# Redesigning a minibinder for leucine-rich repeat-containing protein 51, swap by swap

The target is leucine-rich repeat-containing protein 51 from *Macaca mulatta*, and the binder is an 86-residue minibinder.

Target sequence: MNKRDYMNTSVQEPPLDYSFRSIHVIQDLVNEEPRTGLRPLKRSKSGKSLTQSLWLNNNVLNDLRDFNQVASQLLEHPENLAWIDLSFNDLTSIDPVLTTFFNLSVLYLHGNSIQHLGEVNKLAVLPRLRSLTLHGNPMEEEKGYRQYVLCTLPHITTFDFSGVTKADRTTAEVWKRMNIKPKKARIKQNTL

Starting binder sequence, the first running best: MSRFERLFKRIKKKLEEILENDKELSKEERIAIKWVIGGMDDLYEMLGPDLQAGDLLYVLDTAYRGYSNGSPRVKEILEELMEEIR

Folding the sequences together gives this model.
């Protein structure tokens, strides 16, 4: 029945857009109506969105507890979620729930309150992440911000909307060698 | 090419020319403009031929609300571009 549709379709649904709605609790998305652009939203037989993009930017989220469960209520194929925009919220950390979206390709986290560079390590398991933003978080003030992210995420091609060049990768590797001591050597030298 | 595709490319080119030619932009203003271009590129990559003017307005409006505070040149640029789309 849908064989013809599969063979010829690469049509992307517009993002499921919950931006600018003053949402504080992620669970409230199930009771909110998404913003609609100039085109109708397509929904599955179960009433869920078929999109691969979820926009949550410019809300007041500080917690992503149960985000994977909420995404499953909104999306027919949450496993295909490839773009999450969480920019301009009140997040203080990078929640590991985001790593349950194995096909995530674009993640915007700019304009939050994420405190520490080490939070980036949580994203290293995402095999398809290619575009990441973190600008406008307190962690940006830490020394070696760009170099640390590029070393930690060797597969991203865009960081803070700037393309990652071969020279950037080389610079980050040199920076890592000069600024990050091997843990084994550090423990050996830590005699108190 | 469609009328919208020409509009999208024109807006992107205007932003690229501002980055290249405006020597008075602050570091923060340059970053904001790069981010508008990057958001437009990601949007185009994800939506392709299904991209519409309303989708572009959302990117510009997001950037406007996110970057207008403390960046009066960026605010003015984004207001002008959003009016061109309407």
């Amino acid at each position: 029945m849908n064989k013809r549709d599969y063979m010829n379709t690469s049509v992307q649904e517009p993002p499921l857009d919950y931006s600018f709605r003053s949402i504080h609790v992620i669970q409230d998305l199930v009771n909110e109506e998404p913003r609609t652009g100039l085109r109708p939203l397509k929904r599955s037989k179960s009433g869920k969105s078929l999109t691969q993009s979820l926009w949550l930017n410019n809300n007041v989220l500080n917690d992503l507890r149960d985000f994977n469960q909420v995404a499953s209520q909104l999306l027919e194929h949450p496993e295909n979620l490839a773009w999450i925009d969480l920019s301009f919220n009140d997040l203080t950390s990078i929640d590991p729930v985001l790593t349950t979206f194995f096909n995530l390709s674009v993640l915007y986290l700019h304009g939050n309150s994420i405190q520490h560079l080490g939070e980036v390590n949580k994203l290293a398991v995402l095999p398809r992440l290619r575009s990441l933003t973190l600008h406008g978080n307190p962690m940006e003030e830490e020394k070696g911000y760009r170099q640390y992210v590029l070393c930690t995420l060797p597969h991203i091609t865009t960081f803070d909307f700037s393309g990652v060049t071969k020279a950037d990768r080389t610079t980050a590797e040199v920076w890592k060698r000069m600024n990050i001591k091997p843990k084994k050597a550090r423990i050996k030298q830590n005699t108190l | 090419m469609s009328r919208f595709e020409r509009l999208f490319k024109r807006i992107k080119k205007k932003l690229e020319e501002i980055l290249e030619n405006d020597k008075e932009l602050s570091k923060e203003e340059r970053i904001a403009i790069k981010w508008v271009i990057g958001g437009m590129d990601d949007l185009y990559e994800m939506l392709g031929p299904d991209l519409q003017a309303g989708d572009l307005l959302y990117v510009l409006d997001t950037a406007y609300r996110g970057y207008s505070n403390g960046s009066p040149r960026v605010k003015e640029i984004l207001e002008e571009l959003m009016e061109e789309i309407r």

The structures and binding effects described here are all computational inferences; none has been observed in an experiment.

## 1. L43F and R65E

In silico, swapping L43 to F on helix 2 and R65 to E on helix 3 should not alter affinity for the target. The starting design remains the running best. L43 rests against the target's W55 and W83, and F43 meets the same two residues. R65 lies against the target's F20, and so does E65, despite its reversed charge. Elsewhere, the binder's W35 loses its contact with the target's H110. The likely reason for the flat result is that both new side chains keep their predecessors' contacts, though a paired mutant cannot show whether two small effects cancel.

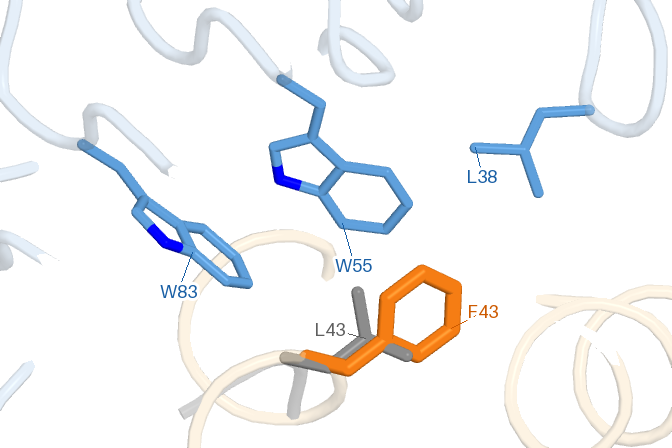
L43F, with the old side chain gray, the new one orange and the target's L38, W55 and W83 blue. Only one of the repeated predictions is pictured each time, with dashes for its possible hydrogen bonds; the text goes by what most predictions agree on, which may be fewer bonds.

## 2. T62N

Given T62N, on helix 3, the mutant is expected to surpass the running best by a wide margin in binding the target. It becomes the new running best. T62 sits only loosely near the target's F20, N57 and N58. N62 instead lies against W55 and forms a hydrogen bond with N57. There are changes further away too: the binder's D42 gains a salt bridge with the target's R130, E45 also contacts R130, and Y58 reaches T36. Asparagine's polar amide probably suits this spot because it can pair with the target's own asparagine while resting beside a tryptophan.

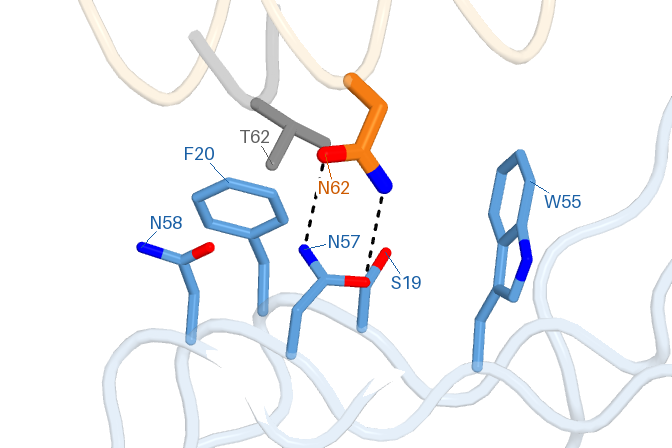
T62N beside the target's S19, F20, W55, N57 and N58.

## 3. I31F and R65E

Once the mutant with I31F on helix 2 and R65E on helix 3 is adopted, the binder is predicted to bind the target more tightly. Both swaps are carried forward. I31 has only a faint contact with the target's H135, whereas F31 reaches H110, H135 and F161. R65 touches F20 and R35, with its positive charge uncomfortably close to R35's; E65 keeps F20 and forms a salt bridge with R35. Nearby, the binder's L43 gains P15 and L47 gains E13 and P14, while W35 loses F88 and H135 and D42 loses Y108. A larger aromatic side chain at 31 plausibly suits the target's aromatic cluster, but the pairing leaves the credit unassigned.

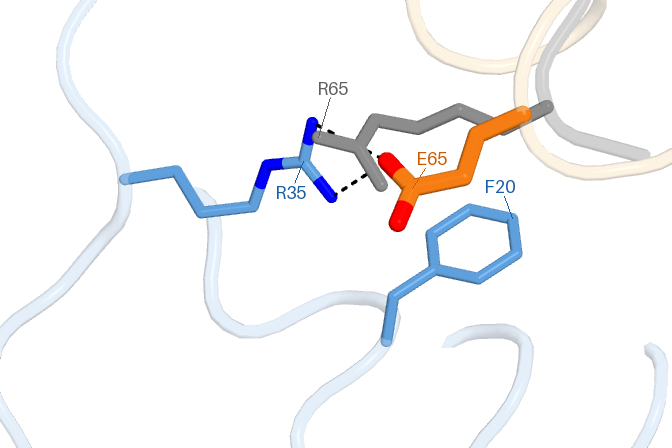
R65E beside the target's F20 and R35.

## 4. K27R and D50M

In the mutant with K27R on helix 2 and D50M in the loop that follows it, the predicted bond with the target is weaker than in the running best. Neither swap is kept. K27 is barely in reach of the target's H135, and R27 gains a salt bridge with E140. D50 contacts V11 and Q12, and its side chain hydrogen-bonds to the backbone of Q12; M50 retains only the contact with Q12. D42 also loses its hydrogen bond to S131, and Y58 trades P15 for T36, while the binder's D61 gains a salt bridge with R35. Methionine's nonpolar side chain cannot replace aspartate's hydrogen bond, which may contribute to the loss, though K27R is not ruled out.

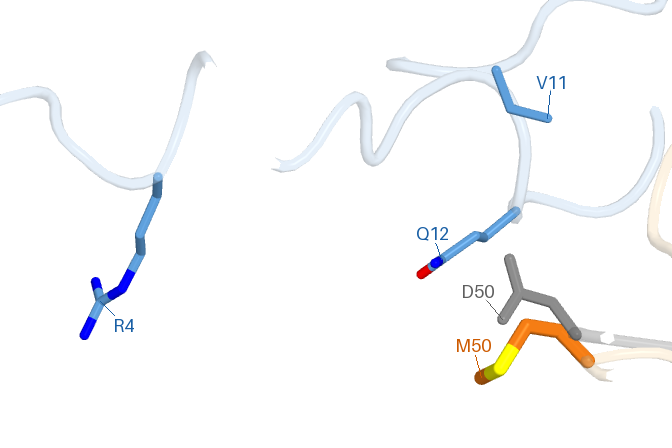
D50M beside the target's R4, V11 and Q12.

## 5. W35M and M46I

In silico, swapping W35 to M and M46 to I, both on helix 2, should raise affinity for the target. The mutant becomes the new running best. W35 lies against the target's H110 and F161, and M35 keeps only F161. M46 rests on A82 and W83, while I46 has just light contact with Q12, Q52, S53, A82 and W83. L47 loses P14 as well. By contact alone this looks like a retreat, so the contacts do not explain the predicted gain, and the two swaps cannot be separated.

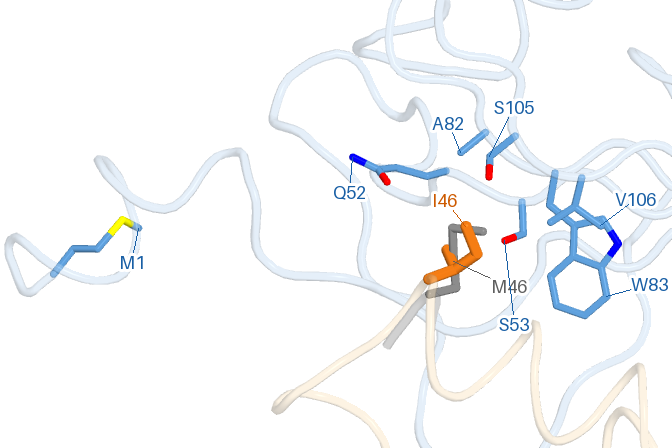
M46I beside the target's M1, Q52, S53, A82, W83, S105 and V106.

## 6. Y58M and E65K

Given Y58M and E65K, both on helix 3, the mutant is expected to equal the running best in binding the target. The running best is unchanged. Y58 touches the target's P14, P15, D17, G37 and W55, and its side chain hydrogen-bonds to the backbone of G37. M58 keeps P15, D17 and W55 but loses that bond. E65 gives up its salt bridge with R35, and K65 places a positive charge near that arginine while still touching F20. The binder's V59 gains W55, and L47 loses E13. Methionine's hydrophobic bulk may preserve enough of the tyrosine's surface, but two swaps together could also hide opposing effects.

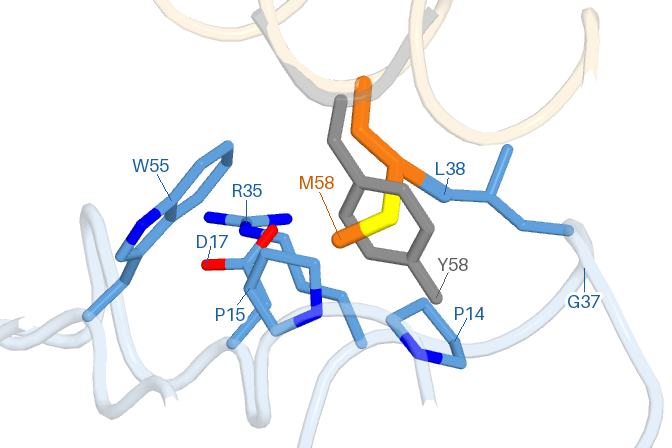
Y58M beside the target's P14, P15, D17, R35, G37, L38 and W55.

## 7. G66K

Were the G66K mutant adopted, the binder would be predicted to bind the target as before. The swap is not carried forward. G66, on helix 3, has only slight contact with the target's F20, and K66 lies against F88 instead. The long lysine chain finds a new neighbor but forms no listed salt bridge or hydrogen bond, which may be why the extra contact adds nothing noticeable.

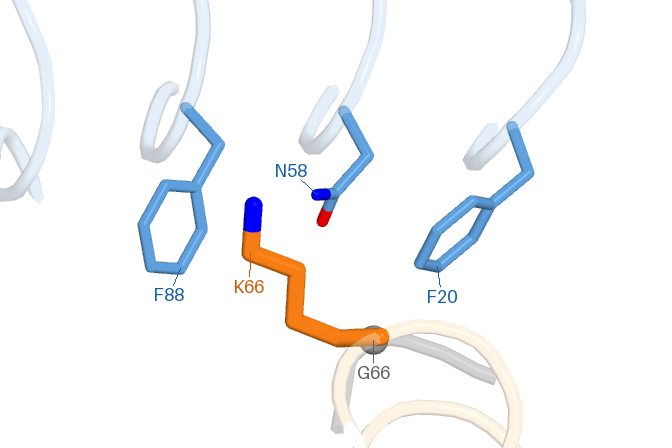
G66K beside the target's F20, N58 and F88.

## 8. I46F

In the I46F mutant, the predicted bond with the target is weaker than in the running best. I46 therefore stays. This helix 2 residue has light contact with the target's Q12, Q52, S53, A82 and W83; F46 engages A82, W83 and V106 more firmly. Meanwhile, the binder's L57 loses L38, and Y58 loses both P14 and its hydrogen bond to the backbone of G37. The larger ring may cost more in accommodation than its contacts repay, but the contact changes alone do not settle the point.

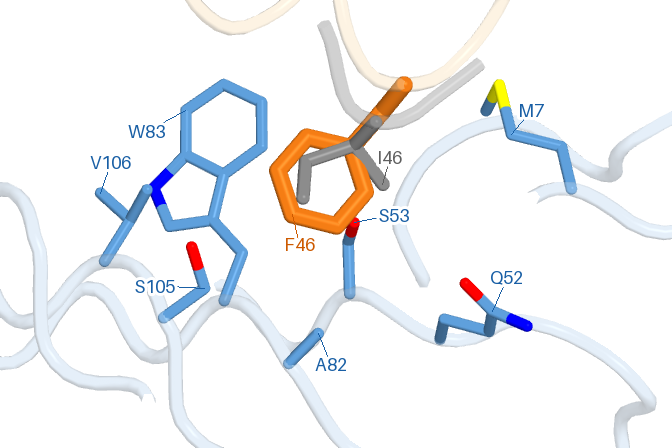
I46F beside the target's M7, Q52, S53, A82, W83, S105 and V106.

## 9. D42E and E65P

In silico, swapping D42 to E on helix 2 and E65 to P on helix 3 should lower affinity for the target by a large margin. Both swaps are dropped. D42 touches the target's W83 and V106 and hydrogen-bonds to Y108 and S131. E42 keeps the first pair, loses both hydrogen bonds and gains a salt bridge with R130. P65 still touches F20 but, having no charge, loses the salt bridge with R35. The binder's K27, E28 and F31 gain contacts with E140, H135 and D160, while L43 loses W83, D50 loses its bond to the backbone of Q12, and L57 loses L38. The lost polar contacts may matter, but this mutant cannot divide the damage between the swaps.

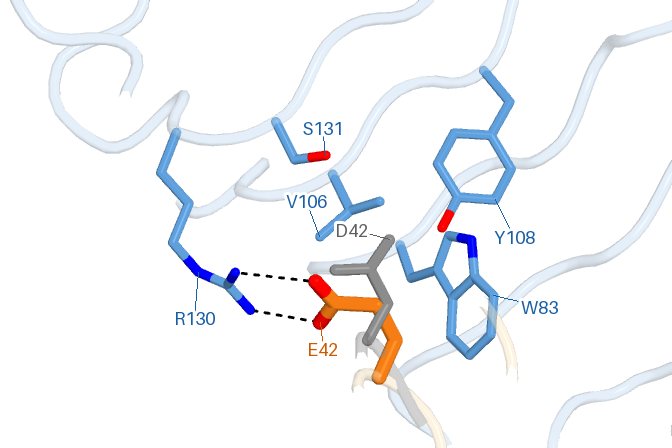
D42E beside the target's W83, V106, Y108, R130 and S131.

## 10. Y58M

Given Y58M alone, on helix 3, the mutant is expected to equal the running best in binding the target. Y58 is retained. As in the earlier paired mutant, M58 keeps the target's P15, D17 and W55 but loses P14, G37 and the hydrogen bond to G37's backbone. The binder's I46 gains A82 and W83, V59 gains W55, and L47 loses E13. Hydrophobic contact seems sufficient here, and the tyrosine's hydrogen bond appears dispensable in the predictions.

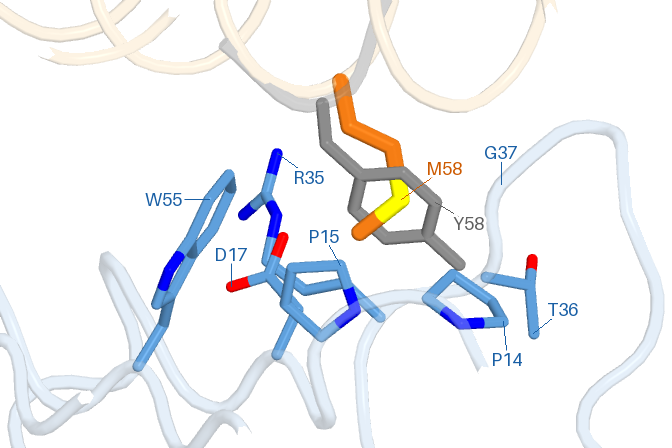
Y58M beside the target's P14, P15, D17, R35, T36, G37 and W55.

## 11. L57E

Were the L57E mutant adopted, the binder would be predicted to bind the target as before. L57 stays in the running best. This helix 3 residue rests against the target's L38, and E57 still does. The binder's D61 also gains a salt bridge with R35. Leucine-to-leucine contact would normally seem the better match, but the surviving contact may soften the cost of introducing a charge.

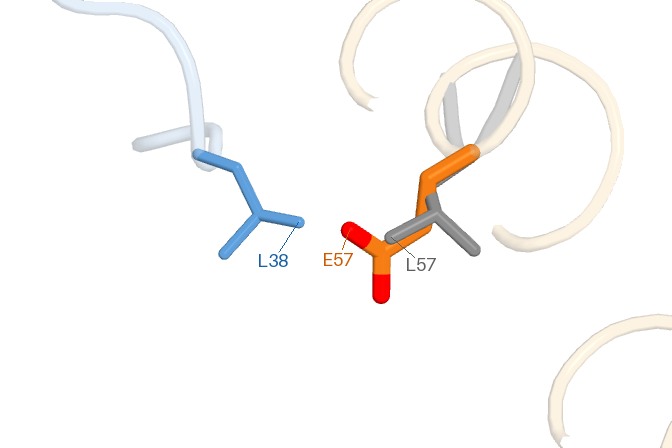
L57E beside the target's L38.

## 12. V59L

In the V59L mutant, the predicted bond with the target is as strong as in the running best. V59 is kept. This helix 3 residue only grazes the target's W55, and the slightly longer L59 grazes W55 and W83. Its neighbor Y58 changes more: it gains T36 and a hydrogen bond to D17, but loses P14, P15 and its bond to the backbone of G37. I46 gains W83. Leucine and valine are both hydrophobic and similar in size, so a small effect is unsurprising.

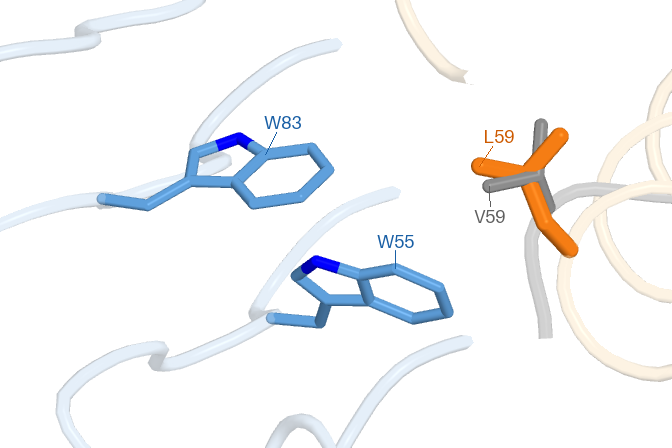
V59L beside the target's W55 and W83.

## 13. L43F

In silico, swapping L43 to F alone, on helix 2, should not alter affinity for the target. The running best keeps L43. Both side chains touch the target's P15 and W83. Around them, I46 gains W83 and V106, L47 trades E13 for P14, and D50 loses V11 and its hydrogen bond to the backbone of Q12. Phenylalanine probably works as well as leucine because this is a hydrophobic contact that either can fill.

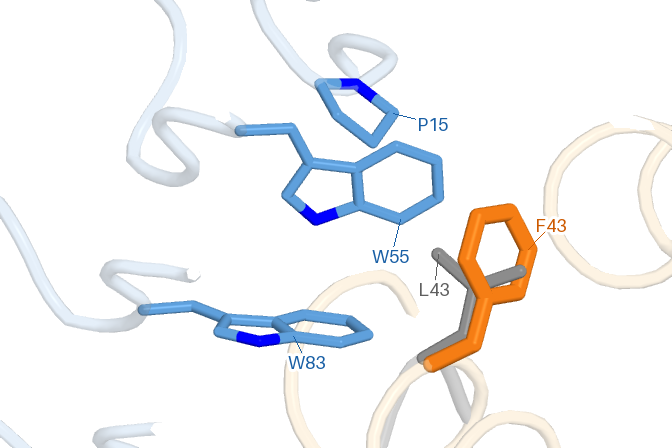
L43F beside the target's P15, W55 and W83.

## 14. K34R

Given K34R, on helix 2, the mutant is expected to equal the running best in binding the target. The swap is not adopted. K34 is only loosely near the target's F161 and S162, while R34's side chain hydrogen-bonds to the backbone of D160. The positive charge is unchanged, and one added hydrogen bond, perhaps exposed to water, may bring little net gain.

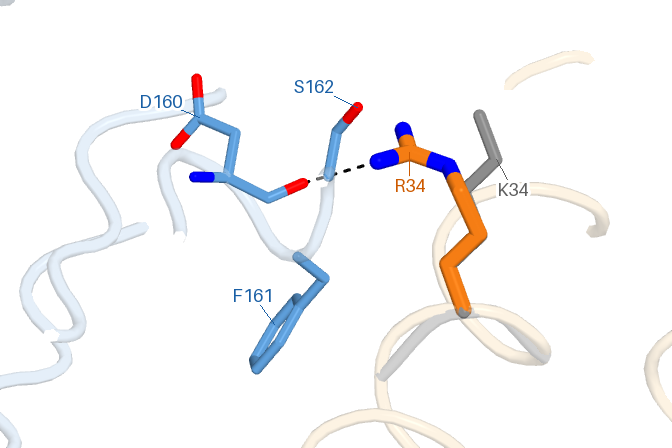
K34R beside the target's D160, F161 and S162.

## 15. F31A and D55W

Were the mutant with F31A on helix 2 and D55W on helix 3 adopted, the binder would be predicted to bind the target far more loosely. The running best stands. F31 touches the target's H110, H135 and F161; A31 has no steady contact. D55 gives up its salt bridge with R39, and W55 of the binder instead meets Q12, E13, P14 and P15, with a side-chain hydrogen bond to the backbone of Q12. The whole binding pose shifts. M35, D42 and I46 gain H110, Y108 and V106, while L43, L47 and D50 lose P15, E13 and V11. Alanine is too small to replace the aromatic contact, a plausible part of the loss, but D55W may share the blame.

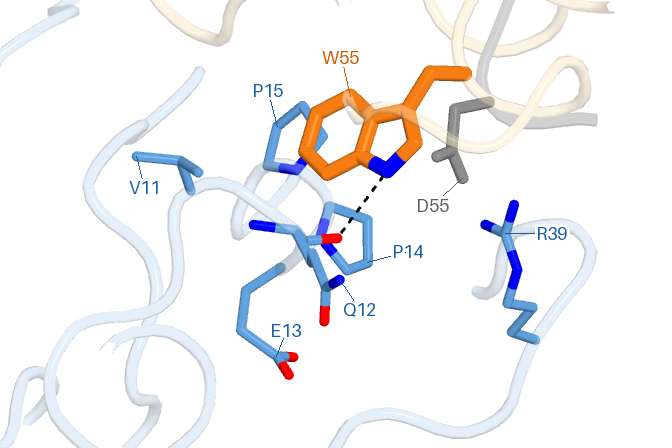
D55W beside the target's V11, Q12, E13, P14, P15 and R39.

## 16. D42E

In the D42E mutant, the predicted bond with the target is weaker than in the running best. D42 stays. With this helix 2 swap now alone, E42 again keeps the target's W83 and V106, loses the hydrogen bonds to Y108 and S131, and gains a salt bridge with R130. E28, F31 and M35 gain H135, D160 and H110; L43 loses W83, and D50 loses V11 and its bond to the backbone of Q12. Glutamate has the same charge but a longer side chain, so size is the likely problem: the new salt bridge does not appear to repay the lost hydrogen bonds.

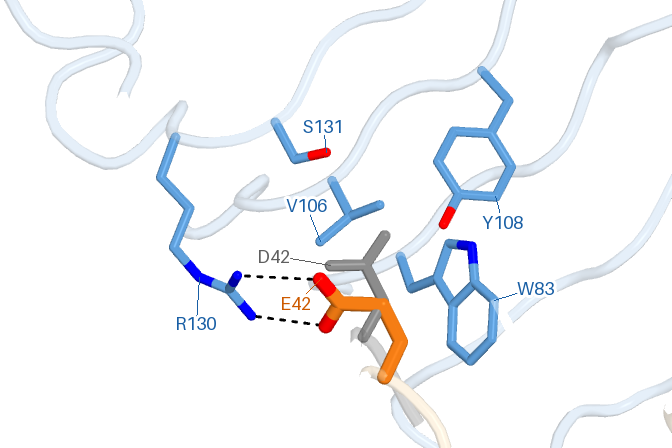
D42E beside the target's W83, V106, Y108, R130 and S131.

## 17. M35Y and L47Y

In silico, swapping M35 and L47 to Y, both on helix 2, should not alter affinity for the target. Neither swap is carried forward. M35 touches the target's F161, and Y35 adds Y108 and H110. L47 touches Q12 and E13; Y47 moves to V11 and forms side-chain hydrogen bonds with T51, S53 and the backbone of E13. The pose shifts, I46 gains A82, W83 and V106, L43 loses P15, and D50 loses V11 and its bond to the backbone of Q12. New polar and aromatic contacts may be offset by those losses, but the pair hides each swap's share.

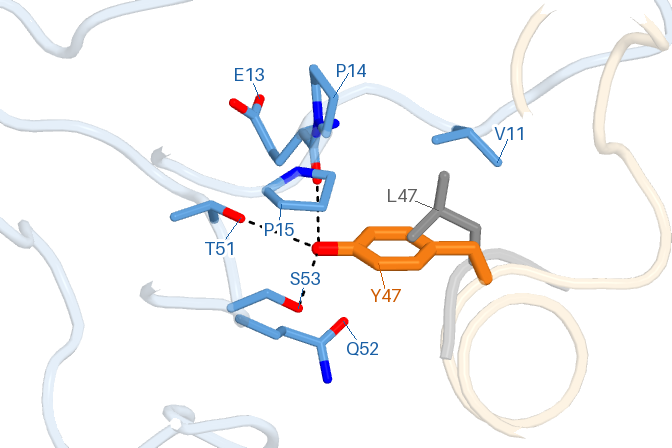
L47Y beside the target's V11, E13, P14, P15, T51, Q52 and S53.

## 18. L43Y

Given L43Y, on helix 2, the mutant is expected to equal the running best in binding the target. L43 remains. Y43 keeps the target's P15 and W83 and adds W55. F31, M35 and I46 gain D160, H110 and W83, while L47 loses E13 and D50 loses V11 and its bond to the backbone of Q12. Like phenylalanine, tyrosine offers a broad ring to this hydrophobic patch, with no predicted advantage over leucine.

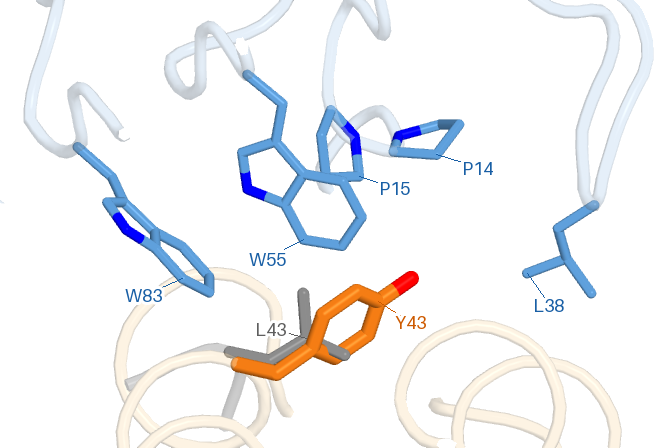
L43Y beside the target's P14, P15, L38, W55 and W83.

## The final design

The best design overall is the mutant from trial 5, carrying I31F, W35M, M46I, T62N and R65E. It is predicted to bind far better than the starting design.

Final binder sequence: MSRFERLFKRIKKKLEEILENDKELSKEERFAIKMVIGGMDDLYEILGPDLQAGDLLYVLDNAYEGYSNGSPRVKEILEELMEEIR

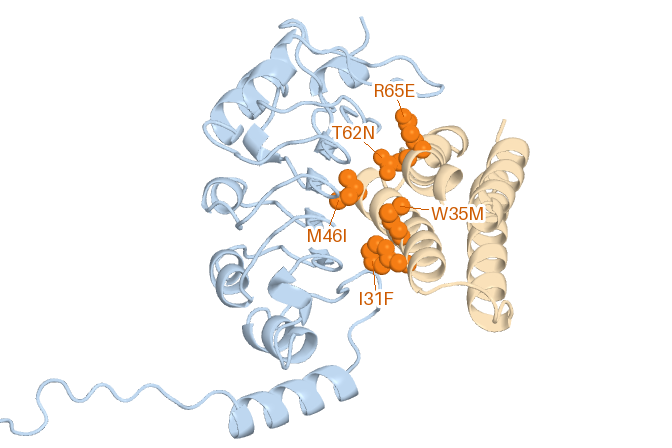
The whole final complex, with the target pale blue, the binder pale orange and the side chains that differ from the start shown as orange spheres.

## What this target wants from a binder

The predictions favor a helix 2 that meets the target's aromatic and hydrophobic surface, with polar groups at selected points. The clearest single lesson is at 62, where a small polar asparagine beside W55 and N57 is strongly favored over threonine. At 42, aspartate is preferred: glutamate keeps the charge but loses the hydrogen bonds to Y108 and S131.

At 31, a large aromatic side chain near H110, H135 and F161 looks favorable and alanine looks risky, though both swaps were tested in pairs. At 46, isoleucine is favored over phenylalanine; its advantage over methionine is tied to W35M. More contact is therefore not always better.

Position 43 accepts leucine, phenylalanine or tyrosine, and 58 accepts tyrosine or methionine, so hydrophobic character seems to matter more there than exact shape. The single swaps at 34, 57, 59 and 66 also make little predicted difference.

At 65, glutamate can pair with R35, but the paired swap to lysine costs nothing noticeable. Proline there is best avoided: adding it to D42E coincides with a larger predicted loss than D42E alone. Keeping aspartate at 50 and 55 is the cautious choice, since the paired mutants replacing them fare worse. Even so, D50's bond to Q12 disappears in several mutants that hold their predicted affinity, so that bond alone is not decisive.